Designing a minibinder against a Meiothermus PD-(D/E)XK nuclease domain-containing protein

The target is a PD-(D/E)XK nuclease domain-containing protein from Meiothermus.

Target sequence: MPPKTGSGKTFENILATALKTSGYGFCRQVRVPGALAGRQHVLDFVVTQPKQVLISVKWQGTSGTTEEKIPFEVIRLSDLIRRGNITAFCQKDQITLSAQKAYIVLAGNGWSLKDWYVKGGLHEFLPGCSNIRILDFYDFMNMVNSRSI

Starting binder sequence: MKPFEEMTDEELKERIKYLVDKLVNAIKDKKVKEEFKKALKAVGKDPSEENLEKLNTIAYKLKFVPGIISPKEAIDLMEILYDFPDLAEVLNQ

Modelled complex:
């Protein structure tokens, strides 16, 4: 009997609806061929209107190793913001990344370190990454609704 | 409450019923309530991506009407219906 599993795509769909309903312009699954160390990175969302913002949605329904990947995502997003003026692709359309901030949004109930991440615990070890904010999914949805992202 | 991934189908169906009842009862405007119920029925008959998106749009808008339940409960309903669409049949009752 296969175990029940949630999906990170589900939370991406919920967020996409919120962004659309709140009137943001955005792209999903944005390819960045020349990201950190010349490697491709795929951004879950790039808000393009009214102002550019990078968004990574991470899902963990039960305990696992995804929690350990958050520091590397902070570094990857920080690299994109620090370099600026980076070529990326919204499907086949070329766009230029110039975002000044990014969010990592923690979805699902499996995050044992959620509170530590959200309260800036990681940023004490990575002080140059303050432009990357880690949020709980529900708090981020409230920011989308108030158009304060 | 345990993660939805650890719940049985019957526990999830009861959770859906609870969330729907709570959301519907919080809606005071009769026309808005009927619109929400109509979207729920459509998902119950066919939990397609299109019908789930329409329901999600209405649920999202309702979170910001004064006196509506917390955003978490609306998001929980949509999470369950997206992850376990076969359980949407409970909405046909």
């Amino acid at each position: 009997m296969p175990p029940k599993t949630g999906s990170g795509k589900t939370f991406e769909n919920i967020l996409a609806t919120a962004l659309k309903t709140s009137g943001y312009g955005f792209c999903r699954q944005v390819r960045v061929p020349g990201a950190l160390a010349g490697r491709q990175h795929v951004l879950d969302f790039v808000v393009t209107q009214p102002k550019q913002v990078l968004i990574s949605v991470k899902w963990q329904g039960t305990s696992g190793t995804t929690e350990e990947k958050i520091p590397f995502e902070v570094i990857r997003l920080s690299d994109l913001i620090r370099r600026g003026n980076i070529t990326a692709f919204c499907q086949k359309d070329q766009i230029t990344l110039s975002a000044q901030k990014a969010y990592i949004v923690l979805a699902g109930n499996g995050w044992s370190l959620k509170d530590w991440y959200v309260k800036g615990g990681l940023h004490e070890f990575l002080p140059g990454c303050s432009n990357i904010r880690i949020l709980d999914f529900y708090d981020f949805m409230n920011m989308v609704n108030s158009r304060s992202i | 409450m345990k993660p939805f991934e650890e719940m049985t189908d019957e526990e999830l169906k009861e959770r859906i019923k609870y969330l729907v009842d709570k959301l519907v009862n919080a809606i005071k405007d009769k026309k808005v309530k009927e619109e929400f119920k109509k979207a729920l029925k459509a998902v119950g008959k066919d939990p397609s991506e299109e019908n789930l998106e329409k329901l999600n749009t209405i649920a999202y808008k309702l979170k910001f009407v004064p006196g509506i339940i917390s955003p978490k409960e609306a998001i929980d309903l949509m999470e369950i219906l997206y992850d376990f669409p076969d359980l949407a049949e409970v909405l046909n009752q």

All structures here are computed models, and every binding outcome is a prediction drawn from them, not a measurement.

Step 1 makes E5→Q + K63→L + D76→F in the binder. E5 lies against target K4 and T5, K63 grazes target M141, and D76 hydrogen-bonds to target Y138. The calculation has no real preference, so the starting design remains the incumbent, the best so far. Q5 only brushes the target, and L63 and F76 find no steady partner, so the lost contacts seem dispensable here.

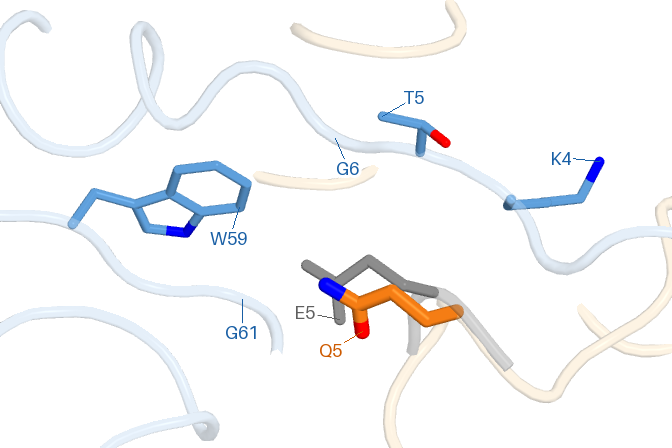
E5→Q near target K4, T5, W59 and G61, with the old side chain gray, the new one orange and target residues blue. Only one of the repeated predictions is pictured each time, with dashes for its possible hydrogen bonds; the text goes by what most predictions agree on, which may be fewer bonds.

Step 2, K72→E, reverses a charge in binder helix 4, beside target Y138. Predicted binding is about the same, and the incumbent stays. E72 also rests on the ring, suggesting that charge matters little to this contact.

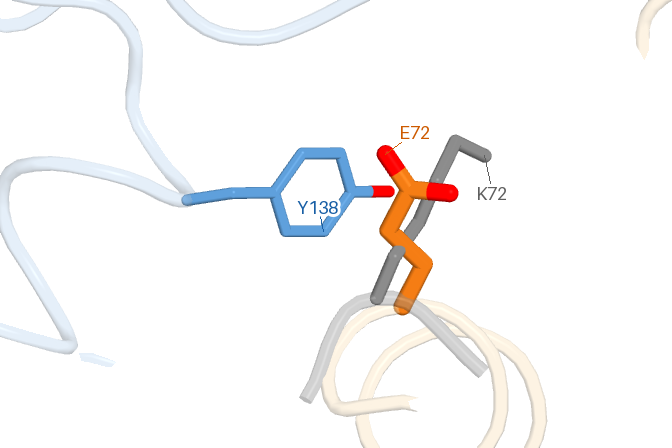
K72→E beside target Y138.

Step 3 combines P71→M + Y82→S + F84→Y. P71 skims target N142, Y82 covers target T10, N13 and I14, and the loop residue F84 meets target K4. By the model, this variant is more likely to bind, and it becomes the incumbent. M71 reaches target M141, S82 keeps T10, and Y84 stays against K4. The nonpolar methionine pairing may help, though no mutation is isolated.

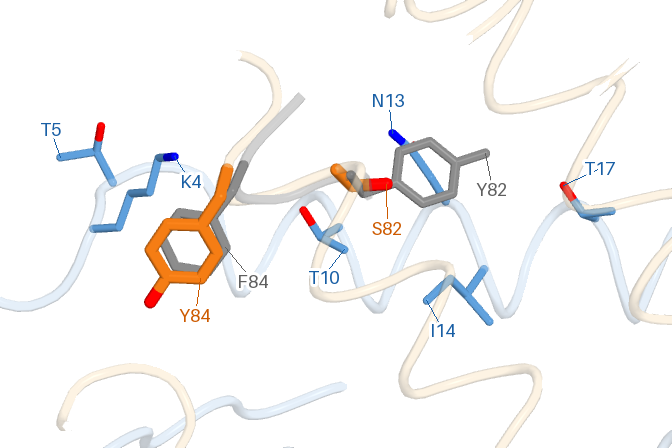
Y82→S + F84→Y with target K4, T5, T10, N13 and I14.

Step 4 tries K72→W, again at the contact with target Y138. The calculation strongly disfavors it, and it is dropped. No reliable complex emerges. Since glutamate was tolerated, the rigid bulk of tryptophan is a likelier problem than the lost charge.

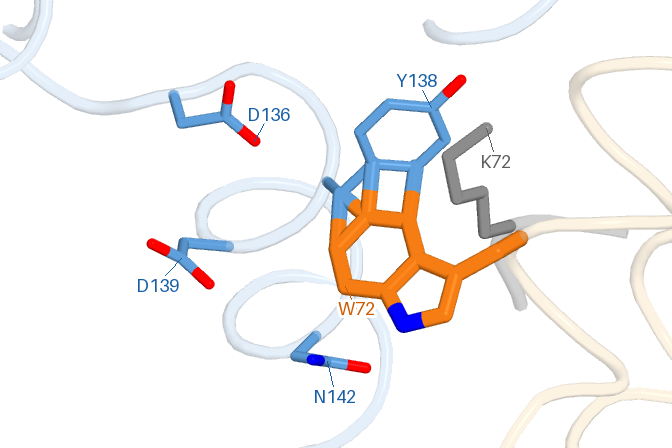
K72→W among target D136, Y138, D139 and N142.

Step 5 is Y60→F + I75→N + D76→V. In helix 3, Y60 touches target A18, T21, M141 and N145, hydrogen-bonding to S22 and the N145 backbone. I75 sits among target I14, F137, Y138 and M141, while D76 bonds to Y138. The model makes binding much less likely, and the incumbent stands. The variant cannot be placed with confidence. Polar asparagine in a hydrophobic patch is one plausible cause.

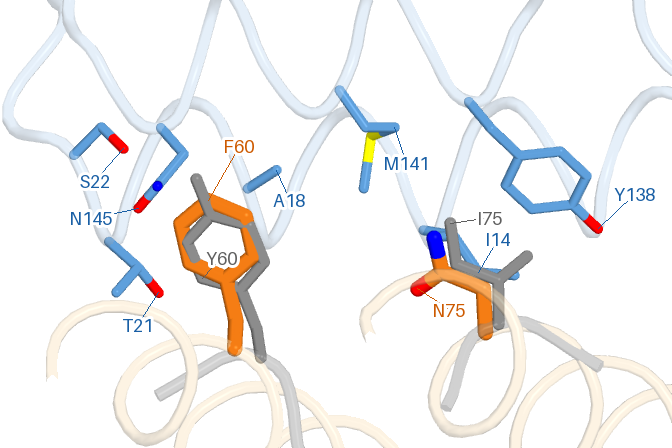
Y60→F + I75→N with target I14, A18, T21, S22, Y138, M141 and N145.

Step 6, E5→R, alters a loop residue that now only brushes target W59 and G61. The prediction hardly moves, and the mutation is not kept. R5 touches target T62 and forms a backbone hydrogen bond with target M1, a bond that needs no particular side chain.

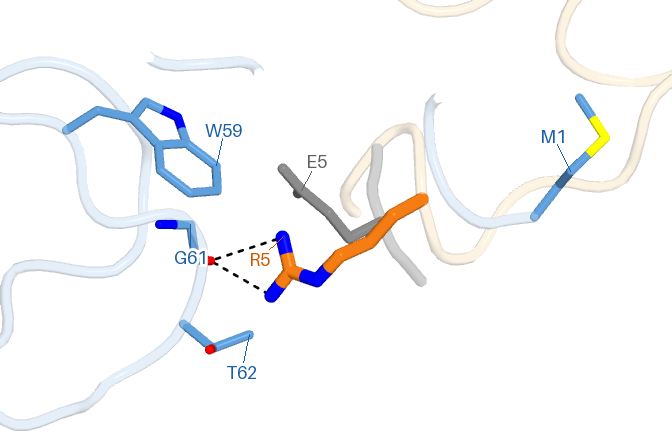
E5→R near target M1, W59, G61 and T62.

Step 7 brings together E53→F + Y60→F + F64→Y. E53 forms a salt bridge with target K20, Y60 retains its contacts around target A18 and M141, and F64 leans on target N145. This set is heavily disfavored by the calculation and discarded. With no dependable structure, the cause is uncertain, although phenylalanine at 53 cannot keep the salt bridge.

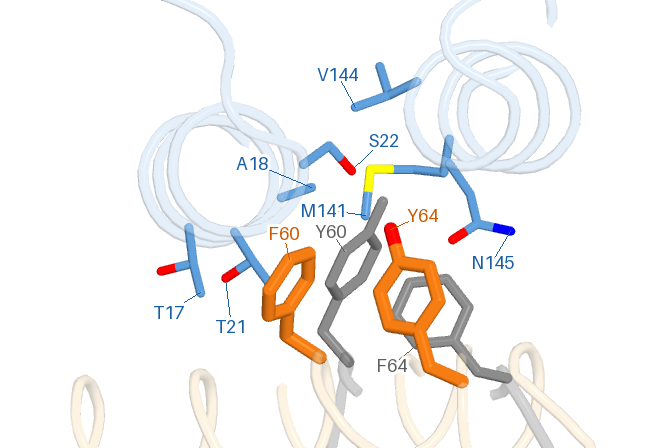
Y60→F + F64→Y, overlaid on the incumbent's pose, near target A18, T21, S22, M141 and N145.

Step 8 pairs Y60→F + E79→R. Y60 still hydrogen-bonds to target S22 and N145, and E79, in helix 4, lies against target F11. The pair is far more likely to bind, by the model, and is carried forward. F60 gives up those bonds and nestles among target I14, T17, A18, T21 and M141, a largely nonpolar surface. R79 keeps F11 and adds a hydrogen bond to target Y138. Either mutation could drive the gain, but Y60→F evidently need not be harmful, which casts suspicion on its companions in steps 5 and 7.

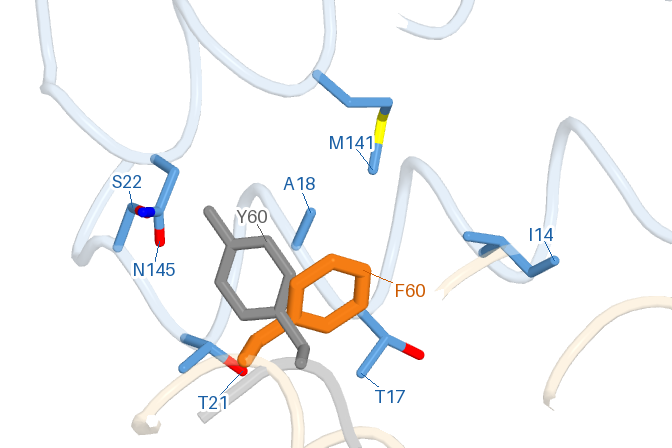
Y60→F among target I14, T17, A18, T21, S22, M141 and N145.

Step 9 makes K72→R + D76→L + P85→Q. K72 and D76 both engage target Y138, and P85, in helix 5, grazes target K4. Binding becomes much less likely in the model, so the incumbent is retained. R72 still touches Y138 and Q85 brushes target T5, but L76 and the unchanged R79 both lose their hydrogen bonds to Y138. Leaving that tyrosine without these partners may explain the drop.

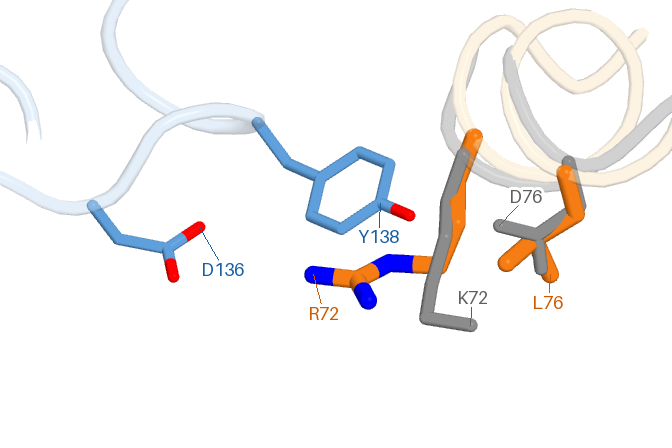
K72→R + D76→L near target D136 and Y138.

Step 10 tests E53→A + Y84→F. E53 pairs with target K20, while Y84 now lies along target M1, P2 and P3 and hydrogen-bonds to the M1 backbone. The calculation disfavors the variant, which is set aside. A53 only skims target T17, and F84 touches P2 and K4. The salt bridge and hydrogen bond are both gone, and either could matter.

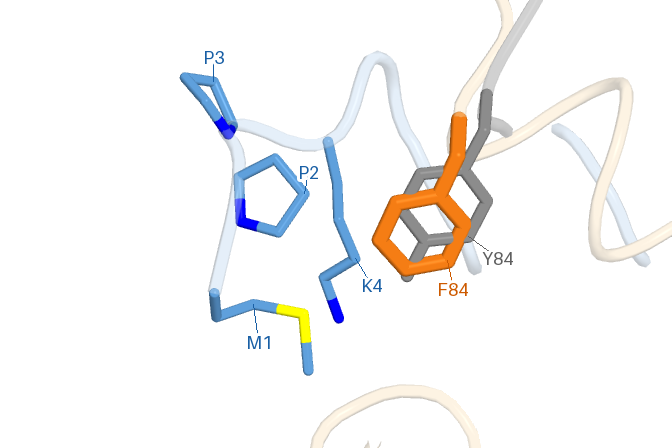
Y84→F beside target M1, P2, P3 and K4.

Step 11 is P3→R + K72→G + Y84→F. Binder P3 grazes target N109, K72 rests on target Y138, and Y84 holds the target's N-terminus. The model rates it level with the incumbent, which stays. R3 hydrogen-bonds to the N109 backbone, G72 nearly leaves Y138, and F84 contacts target K4. Either the new bond offsets the losses, or those losses are small.

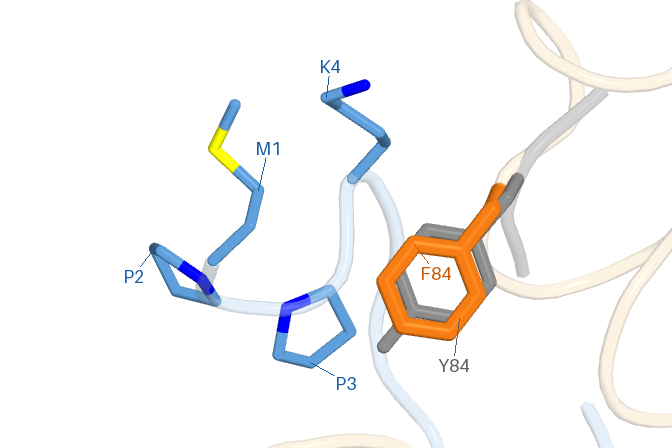
Y84→F with target residues M1 to K4.

Step 12, N56→Q, lengthens a helix 3 residue that now scarcely reaches target T17. The calculation favors it, making it the new incumbent. Q56 lies against T17 and hydrogen-bonds to it. The extra methylene probably brings the amide within reach.

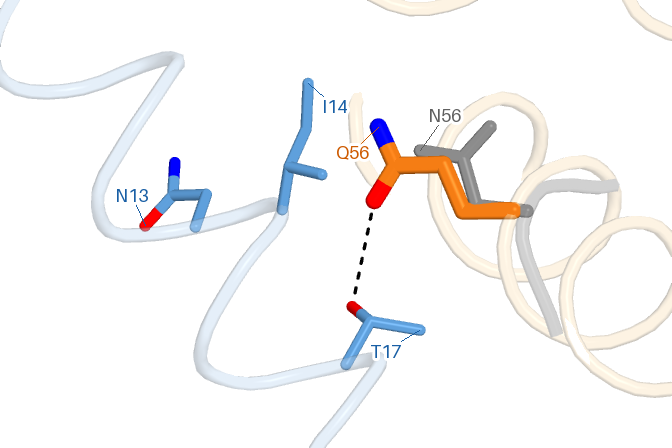
N56→Q near target N13, I14 and T17.

Step 13 combines Q56→K + K61→M + R79→E. Q56 bonds to target T17, K61 touches target T21, and R79 spans target F11 and Y138. By the model, the result is far less likely to bind, and it is abandoned. No trustworthy pose is found. Undoing changes from two favored steps may be responsible, though K61→M cannot be cleared.

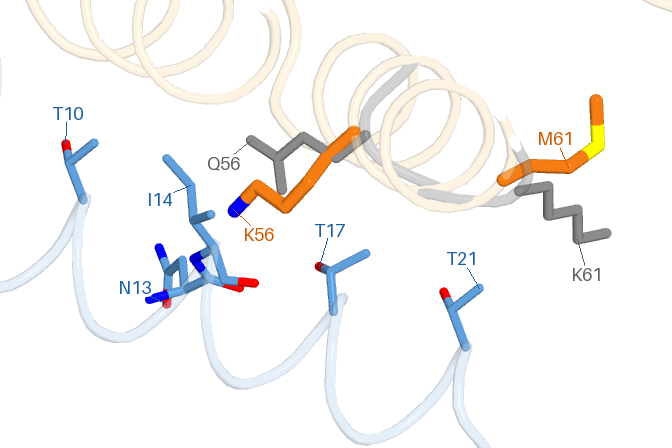
Q56→K + K61→M, overlaid on the incumbent's pose, near target N13, I14, T17 and T21.

Step 14 makes K61→Q + I75→V + S82→Y. K61 meets target T21, I75 sits against target F137, Y138 and M141, and the S82 backbone bonds to target T5. The calculation sees little difference, and nothing is adopted. Q61 nearly loses T21, V75 keeps its patch and adds target I14, and Y82 again covers target T10, N13 and I14. A smaller hydrophobic residue at 75 appears acceptable.

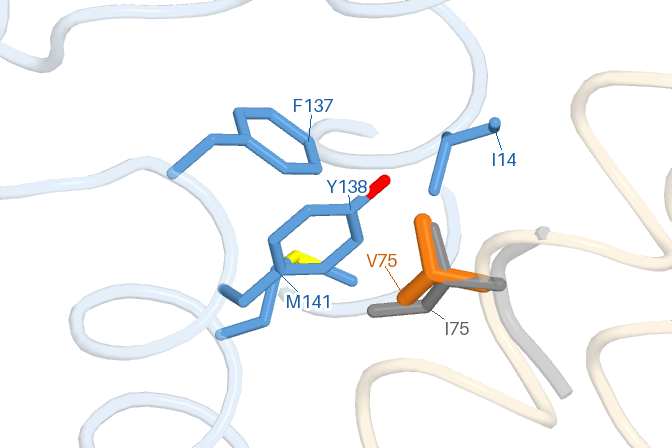
I75→V among target I14, F137, Y138 and M141.

Step 15 tries D9→E + E35→K + S82→Y. D9, in helix 1, touches target M1, E35, in helix 2, has no steady target partner, and S82 has its backbone bond to target T5. This combination is favored by the calculation and takes over as incumbent. E9 keeps M1, K35 remains away from the target, and Y82 spreads over target T10, N13 and I14. Elsewhere, binder E49 gains a salt bridge with target K9, while Q56 loses its T17 hydrogen bond. The broad ring may help, but steps 3 and 14 argue against crediting it alone.

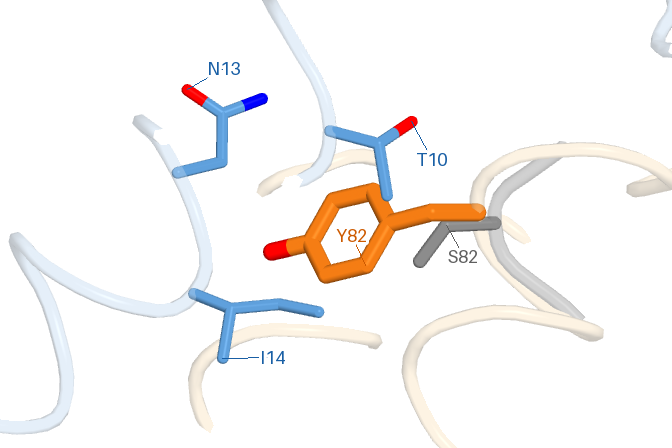
S82→Y against target T10, N13 and I14.

Step 16, K61→R, swaps one long cationic side chain for another beside target T21. The model finds binding about equally likely, so K61 remains. R61 makes the same contact, and a new hydrogen bond from binder T57 to T21 brings no evident benefit.

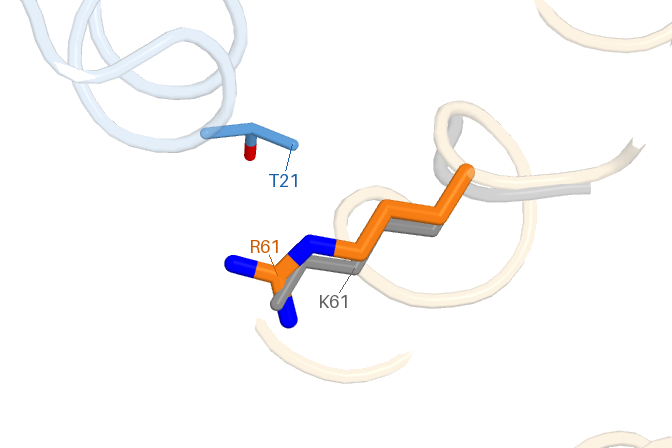
K61→R beside target T21.

Step 17 is M71→K + Y82→N. M71 lies across target M141, N142 and N145, and Y82 across target T10, N13 and I14. The variant is less likely to bind, by the model, and is not retained. K71 keeps only N145, N82 keeps only T10, and the E49 salt bridge disappears. Uncovering the hydrophobic M141 and I14 is a plausible cost.

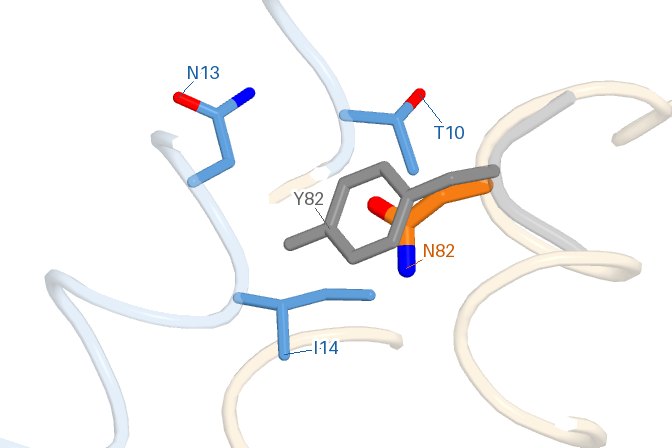
Y82→N near target T10, N13 and I14.

Step 18 makes F60→Y + Y84→F. F60 touches target A18 and M141, and Y84 lies along target M1 to P3, bonding to the M1 backbone. The calculation disfavors the pair, and the incumbent holds. Y60 regains target T21 and N145, including the backbone hydrogen bond, while F84 stays in place but loses its own bond. Since Y84→F was tolerated in step 11, the hydroxyl at 60 may share the blame despite its extra contacts.

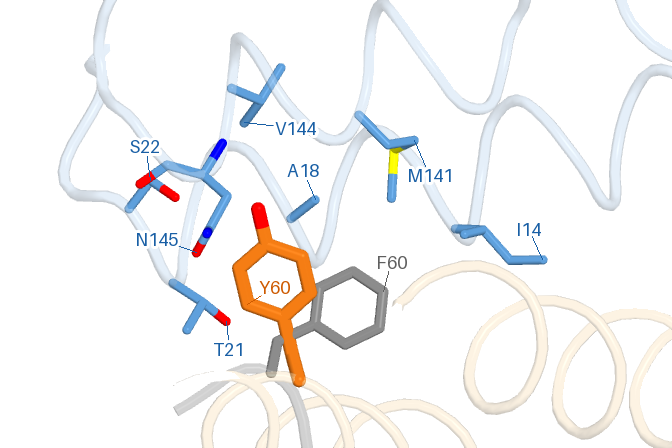
F60→Y among target A18, T21, S22, M141 and N145.

The best design overall is that of step 15, which carries D9→E + E35→K + N56→Q + Y60→F + P71→M + E79→R + F84→Y. Its interface is modeled with confidence, and it is predicted to be far more likely to bind than the starting design.

Final binder sequence: MKPFEEMTEEELKERIKYLVDKLVNAIKDKKVKEKFKKALKAVGKDPSEENLEKLQTIAFKLKFVPGIISMKEAIDLMRILYDYPDLAEVLNQ

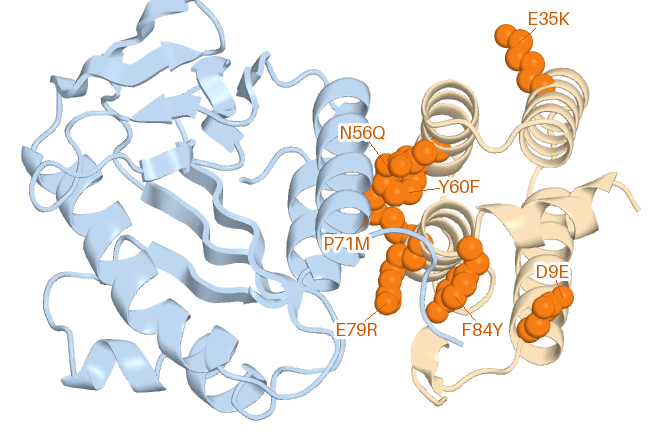
The final complex, with the target pale blue, the binder pale orange and side chains that differ from the start as orange spheres.

Against this target, the predictions favor a hydrophobic center presented by binder helices 3 and 4: phenylalanine at 60 against target A18 and M141, methionine at 71 against M141, and isoleucine or valine at 75 against F137, Y138 and M141. Around it, they favor D76 and R79 hydrogen-bonding to target Y138, glutamine at 56 reaching target I14 and T17, and glutamate at 53 pairing with target K20. The best design also places Y82 over target T10, N13 and I14, and Y84 along the target's N-terminus. Binder positions 5 and 61 look more forgiving.

The clearest thing to avoid is tryptophan at 72. The predictions also caution against polar replacements at 71 or 75, removing the salt bridge at 53, and stripping target Y138 of its hydrogen-bond partners, though these warnings come from combined mutations and are less certain.